User: The target is a DUF4406 domain-containing protein, possibly just one domain of the full chain.

Target sequence: MDIKKIYISGKITGLPVREAIAKFRSAAEKIRRFGFEPVSPFDNGLPLEADWAEHIGKDISLLLRCDAIYLLDDYEKSEGARIELCIALHRRMPVFMNVRPKLGFFSVQTFEDYDKEKV

Starting minibinder, 78 residues: QLSVSEQFEEYKEEFEELADEYGPEKGAEIFVEEKNQEADEMGYDDSYETEEGFKLDIVFSMLSVYIAEFLEDYRASQ

Where does the binder sit?

Advisor: The site joins the target's N-terminus, a patch formed by K30, I31, F34 and F36, and a long loop running from R92 past L103. Binder helix 3 lies across these, while helix 2 and the loop after it meet the target around R100 to L103. All structures and outcomes here come from computation, so they are predictions and not measured affinities.

User: With the starting design as the reference, does D57P leave binding unchanged?

Advisor: No, predicted binding falls sharply. Binder D57 sits in helix 3 against target F96 and P101, and the variant cannot be placed reliably. Proline lacks a backbone amide hydrogen and probably distorts the helix.

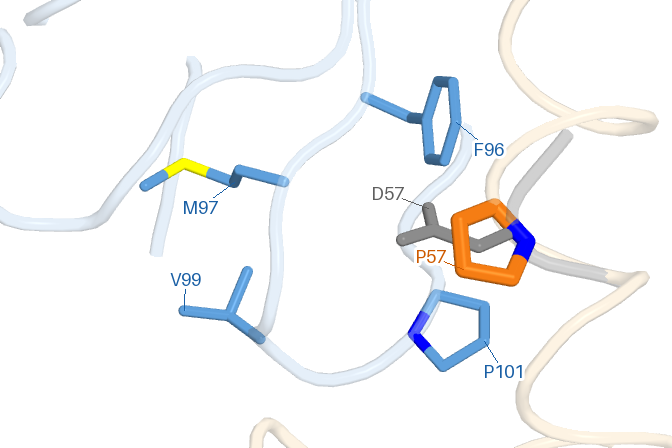
D57P overlaid on the earlier pose near target F96, M97, V99 and P101, with the old side chain gray, the new one orange and target residues blue. Throughout, dashed lines are the polar contacts of just the one model drawn; the text counts only contacts that most of the models share.

User: What is the expected outcome of E49K?

Advisor: Likely much impaired relative to the reference. E49, in the binder's loop, forms a salt bridge with target K30. Lysine would put like charges together, which may be why no dependable binding arrangement emerges.

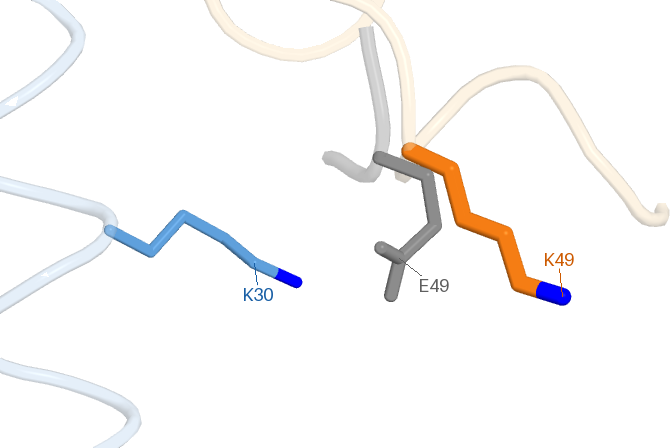
E49K overlaid on the earlier pose beside target K30.

User: What would you expect D45N to do to binding strength?

Advisor: Probably weaken it greatly. Binder loop residue D45 only grazes target V99 and R100, yet the variant's placement becomes uncertain. Such faint contacts don't explain the result, though the lost charge could matter near an arginine.

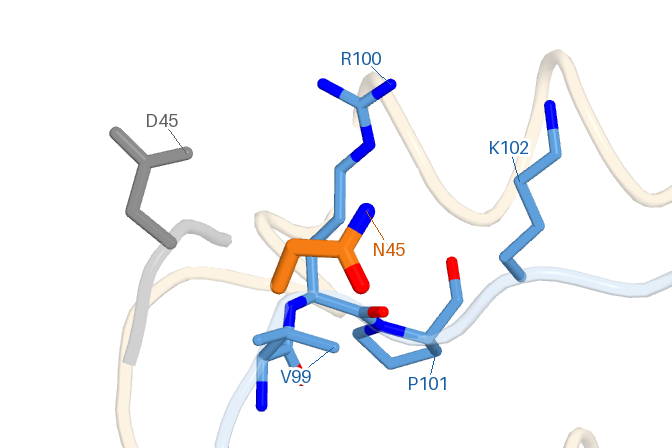
D45N overlaid on the earlier pose near target V99, R100, P101 and K102.

User: Is binding preserved with D40G and E49Q together?

Advisor: No, it is predicted to be greatly reduced. Binder D40, in helix 2, loses its salt bridge to target R100, and glycine makes no lasting contact. Q49 gives up the bridge to target K30 and just brushes F34. Both lost charge pairs are suspects, as is glycine in a helix.

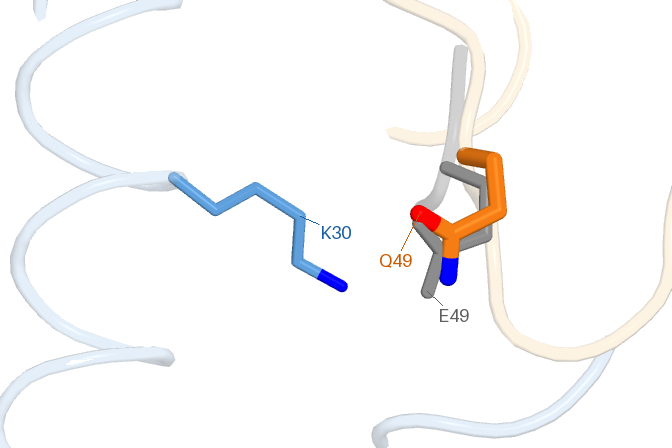
E49Q beside target K30.

User: Does S64E make any difference?

Advisor: Yes, predicted binding goes up. Binder S64, in helix 3, hydrogen-bonds to the backbone of target G104. Glutamate keeps a bond there and also rests against target L103, so its longer reach seems to suit this loop. This variant becomes the reference.

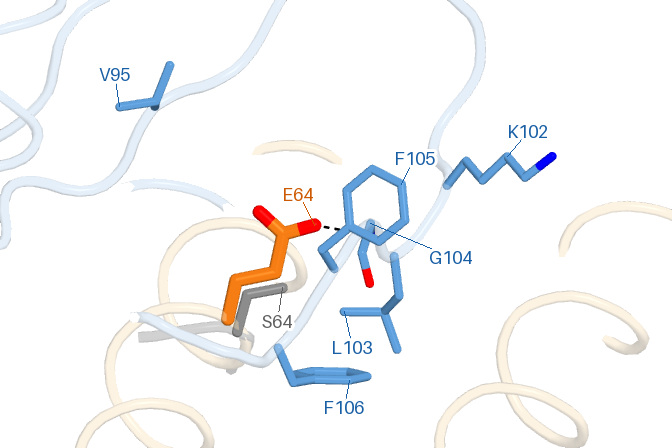
S64E near target K102, L103, G104, F105 and F106.

User: How should F54Y with E64A compare with that reference?

Advisor: It is likely far weaker, with no trustworthy placement. Binder F54, in helix 3, nestles among target K30, I31, F34, F36 and F96, a largely nonpolar pocket where a hydroxyl may be unwelcome. Alanine also cannot supply E64's side-chain hydrogen bonding. Either change could be responsible.

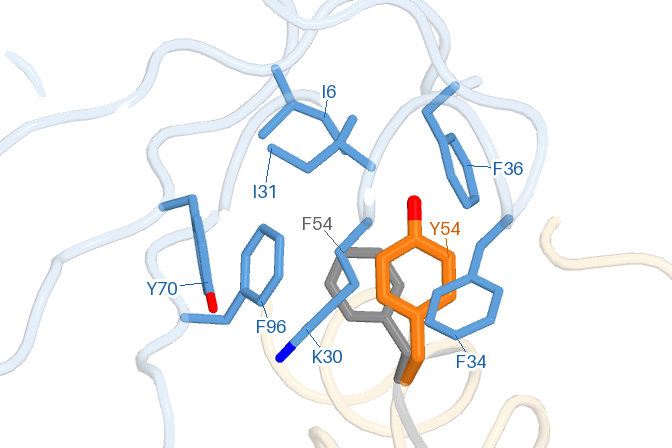
F54Y overlaid on the earlier pose among target K30, I31, F34, F36, Y70 and F96.

User: What might E64D do?

Advisor: Probably weaken binding severely. The model no longer settles on how the chains meet. Aspartate keeps the charge but is a carbon shorter than binder E64, which reaches target L103 and the G104 backbone. Charge alone appears insufficient, and its exact placement probably matters.

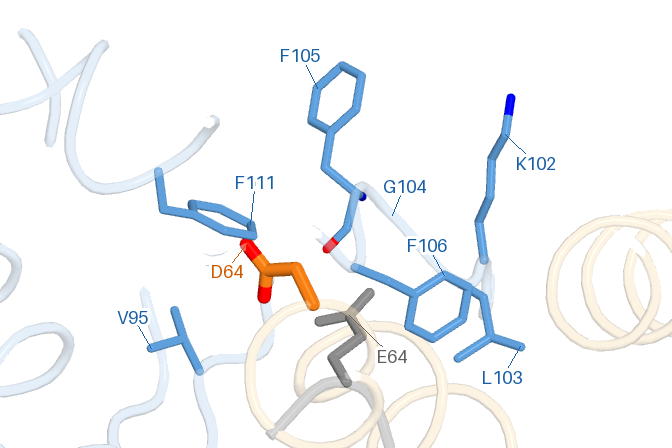
E64D overlaid on the earlier pose near target L103, G104, F105 and F106.

User: Does binding hold up with V32I and Y48D?

Advisor: Yes, it is essentially preserved in the prediction. In binder helix 2, I32 still meets target L103 but loses valine's contact with F106. In the binder's loop, Y48 lies against target N98 and V99 and bonds to the V99 backbone, whereas D48 only skims P101. Binder E64 shifts from target L103 to G104, and binder I67 leaves target F106. These losses carry no evident cost, and the reference stays.

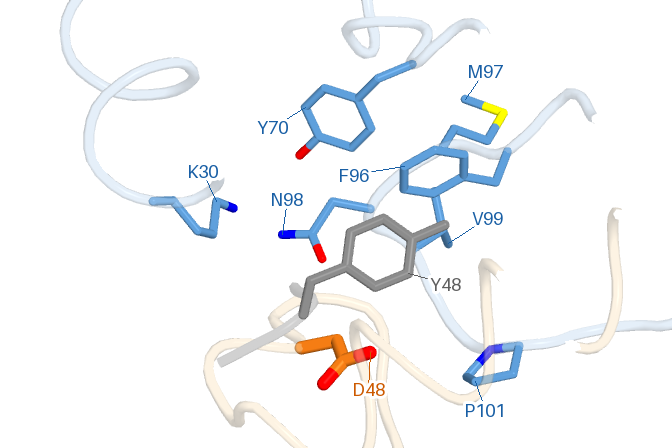
Y48D near target K30, N98, V99 and P101.

User: Do F8Y and F54M leave binding as it is?

Advisor: No, predicted binding drops steeply, and the variant has no well-defined position. Binder F8, in helix 1, has no persistent target contact, while F54 fills the pocket by target F34, F36 and F96. Flexible methionine may replace that ring poorly, but F8Y cannot be excluded as a cause.

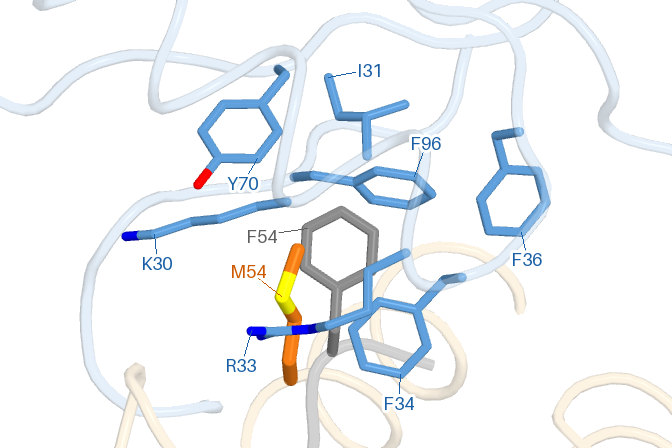
F54M near target K30, I31, F34, F36 and F96.

User: What is the outlook for E64F with A68V?

Advisor: Binding is likely much worse, and the modelled complex is unreliable. Phenylalanine cannot reproduce binder E64's side-chain bonding to the target loop. Binder A68, one helical turn away, touches target F106, and valine might crowd it. The two effects can't be separated.

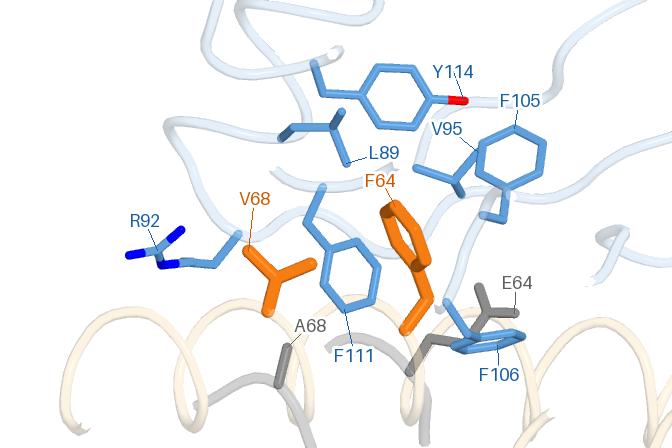
E64F and A68V near target R92, V95, F105 and F106.

User: What would you expect from Y48D with A68G?

Advisor: Probably stronger binding. Binder D48 gives up tyrosine's contacts with target V99, stays against N98 and forms a salt bridge with K30. Binder G68 retains only a trace of alanine's contact with target F106. The new charge pair or the extra room could help, but Y48D brings no gain alongside V32I, so neither change earns sole credit. Both join E64 in the new reference.

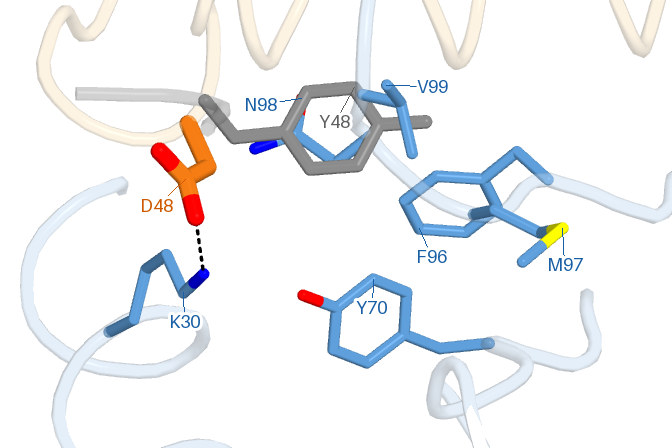
Y48D near target K30, Y70, N98 and V99.

User: Is binding retained with F60A and E64K?

Advisor: No, it is predicted to fall. Binder F60, in helix 3, covers target P101, K102 and L103, whereas A60 meets F106. K64 leaves target L103 and the G104 backbone for Q109. The binder shifts, and its F31, V32 and K35 lose target L103 as helix 2 finds contacts at target F105 to S107. Together the changes seem to loosen the hold around L103.

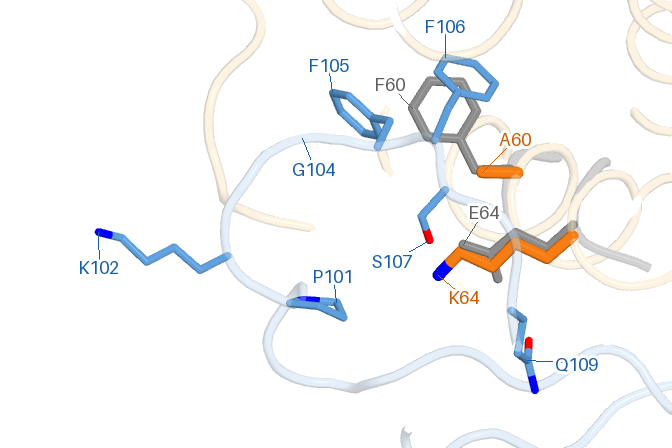
F60A and E64K near target P101, K102, G104, F106 and Q109.

User: Do M62L and V65F alter binding?

Advisor: Yes, predicted binding goes far down. Both are in binder helix 3. L62 keeps target M1 and P94 but loses I3. F65 keeps target R92 and trades P94 for L89 and M93, while binder E72 loses its salt bridge to R92. Contacts appear elsewhere, including binder F54 with target I6, but they apparently don't compensate.

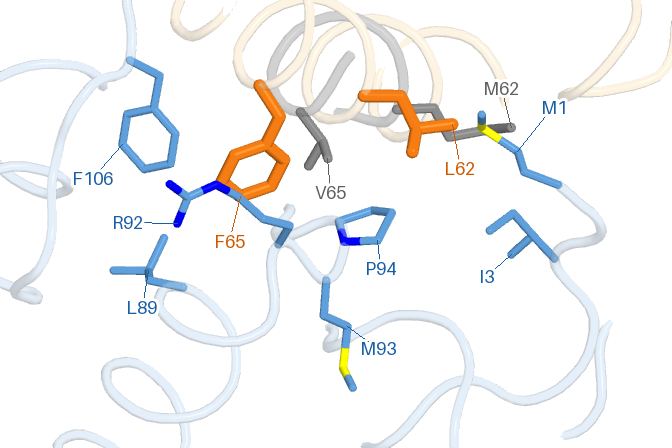
M62L and V65F near target M1, I3, L89, R92, M93 and P94.

User: How is G53F expected to fare?

Advisor: Likely worse than the reference. Binder G53, in helix 3, scarcely reaches target P101. Phenylalanine makes firm contact there, and binder Y44 gains target R100. However, binder D48 loses its bridge to target K30, and binder L71 leaves target F106. The added bulk may nudge the wider interface out of place.

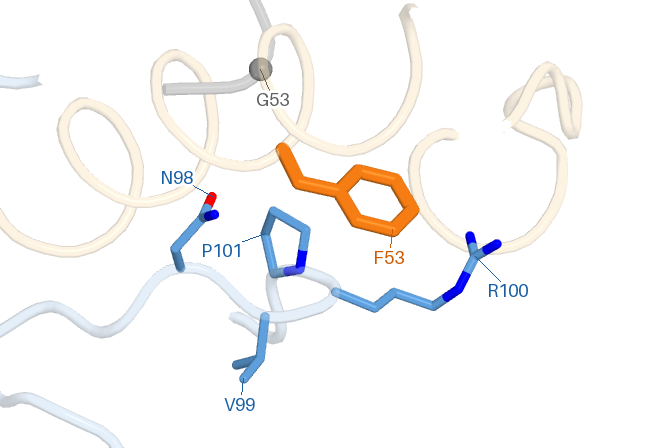
G53F near target N98, V99, R100 and P101.

User: What would D48T do, if anything?

Advisor: Probably nothing much. Binder T48 replaces the salt bridge to target K30 with a hydrogen bond from its own backbone, also bonds to N98 and touches V99. Binder V4 loses target I3. The charge at position 48 appears dispensable, and the reference keeps D48.

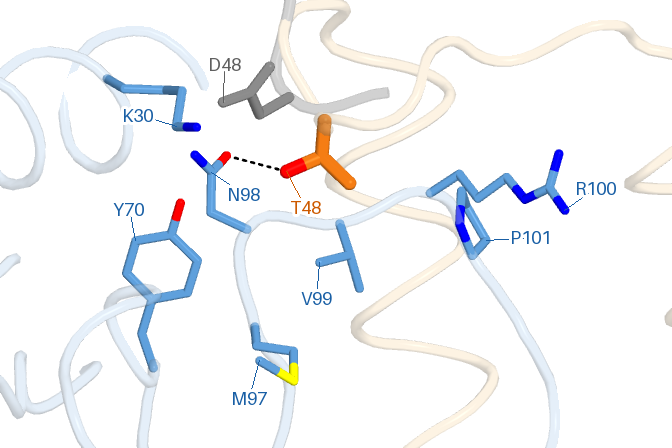
D48T near target K30, Y70, N98 and V99.

User: Is binding preserved with Y44L and D57N?

Advisor: Preserved and improved, according to the prediction. Binder loop residue L44 rests on target P101, as tyrosine does. Binder N57 keeps target F96 and P101 and adds hydrogen bonds to the M97 and V99 backbone, while binder D48 gains bonds to target N98. Unlike aspartate, asparagine can donate to backbone carbonyls, a plausible explanation, although Y44L may contribute. Both changes enter the reference.

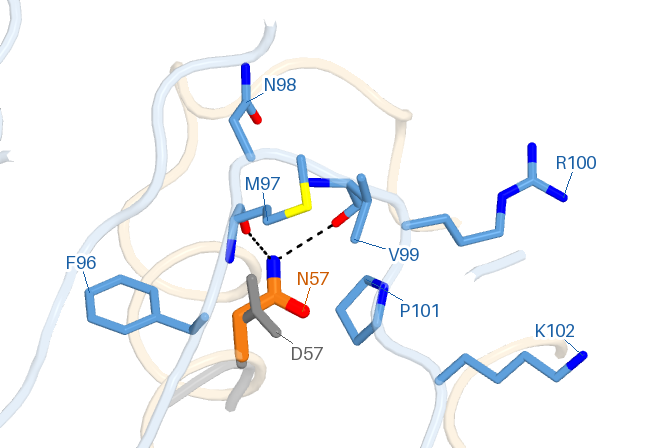
D57N near target F96, M97, N98, V99 and P101.

User: Does A39V leave binding unchanged?

Advisor: Yes, predicted binding is about the same. In binder helix 2, valine turns a glancing contact with target P101 into a closer one. A hydrogen bond to target N98 passes from binder D48 to E49. The extra contact brings no clear benefit, so the reference stands.

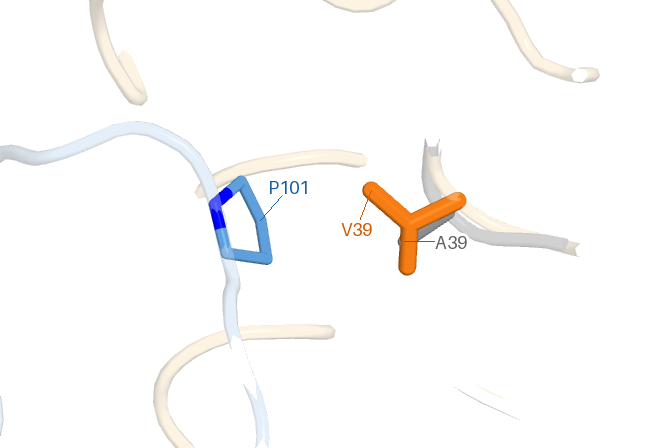
A39V beside target P101.

User: What is the expected result of E51I with F54L?

Advisor: Likely weaker than the reference. In binder helix 3, I51 keeps target F34 and adds R33. L54 stays in the pocket and gains target N98, but loses I31 and F36. Binder D48 loses its bridge to target K30, binder S5 loses its bond to target M1, and binder E49 nears the like-charged target D73. Leucine may underfill the pocket, though E51I could share the blame.

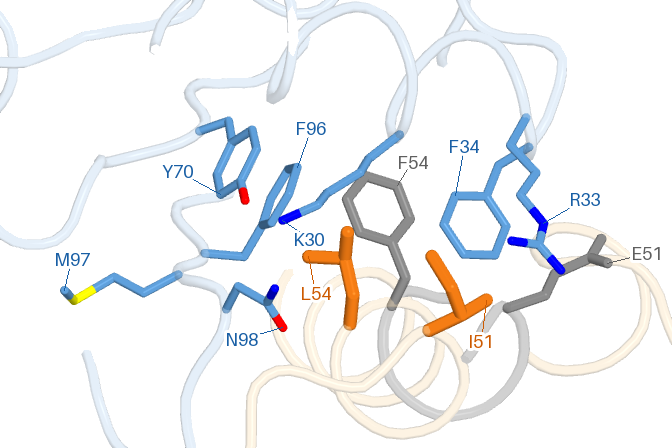
E51I and F54L near target K30, R33, F34, Y70, F96 and N98.

User: What would you expect D48L to do?

Advisor: Probably little. Binder D48 has a salt bridge to target K30 and hydrogen bonds to Y70 and N98, while leucine only brushes N98. Binder E64 gains a bridge to target K118, which might offset the loss. As with threonine, position 48 seems tolerant, and the reference is kept.

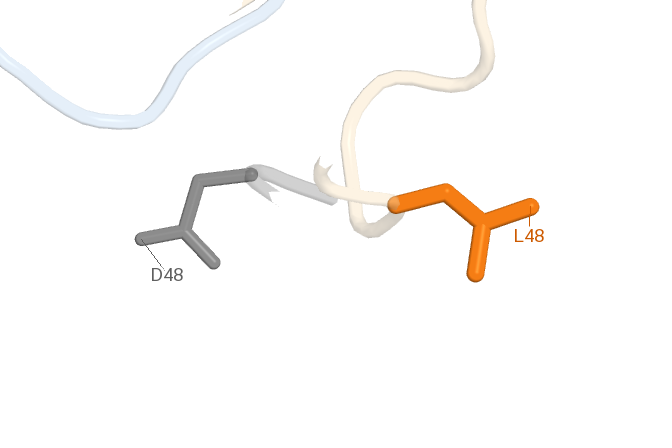
D48L, with the old binder overlaid on the new pose and no target residue near enough to draw.

User: Which design is best overall?

Advisor: The one carrying Y44L, Y48D, D57N, S64E and A68G. It is predicted to bind far better than the start, with a confidently modelled interface.

Final sequence: QLSVSEQFEEYKEEFEELADEYGPEKGAEIFVEEKNQEADEMGLDDSDETEEGFKLNIVFSMLEVYIGEFLEDYRASQ

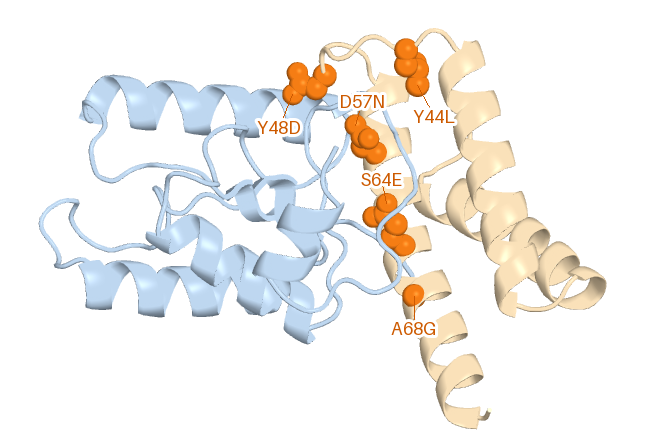
The whole final complex, with the target pale blue, the binder pale orange and side chains that differ from the start as orange spheres.

User: What does this target want from a binder?

Advisor: The predictions favor a helix with nonpolar anchors and precisely placed polar groups. Binder F54 fills the pocket by target I31, F34, F36 and F96. Every replacement fares worse, though always alongside another change. Binder I58, M62 and V65 continue the nonpolar face toward target I3 and P94, while binder F60, F31 and V32 gather around target L103.

The target's long loop offers backbone hydrogen bonds. Glutamate at binder position 64 reaches target G104 and F105, and is the only isolated gain. Asparagine at binder 57 bonds to target M97 and V99, and is favored together with L44. Acidic binder residues also seem worth keeping at 45 and 49, and possibly at 40 and 72, near the target's lysines and arginines. Binder positions 39 and 48 allow some variety.

The predictions argue against proline at binder 57, lysine at 49, asparagine at 45, aspartate at 64 and a large ring at 53, as well as the M62L and V65F pair. Added contact alone does not reliably improve predicted binding.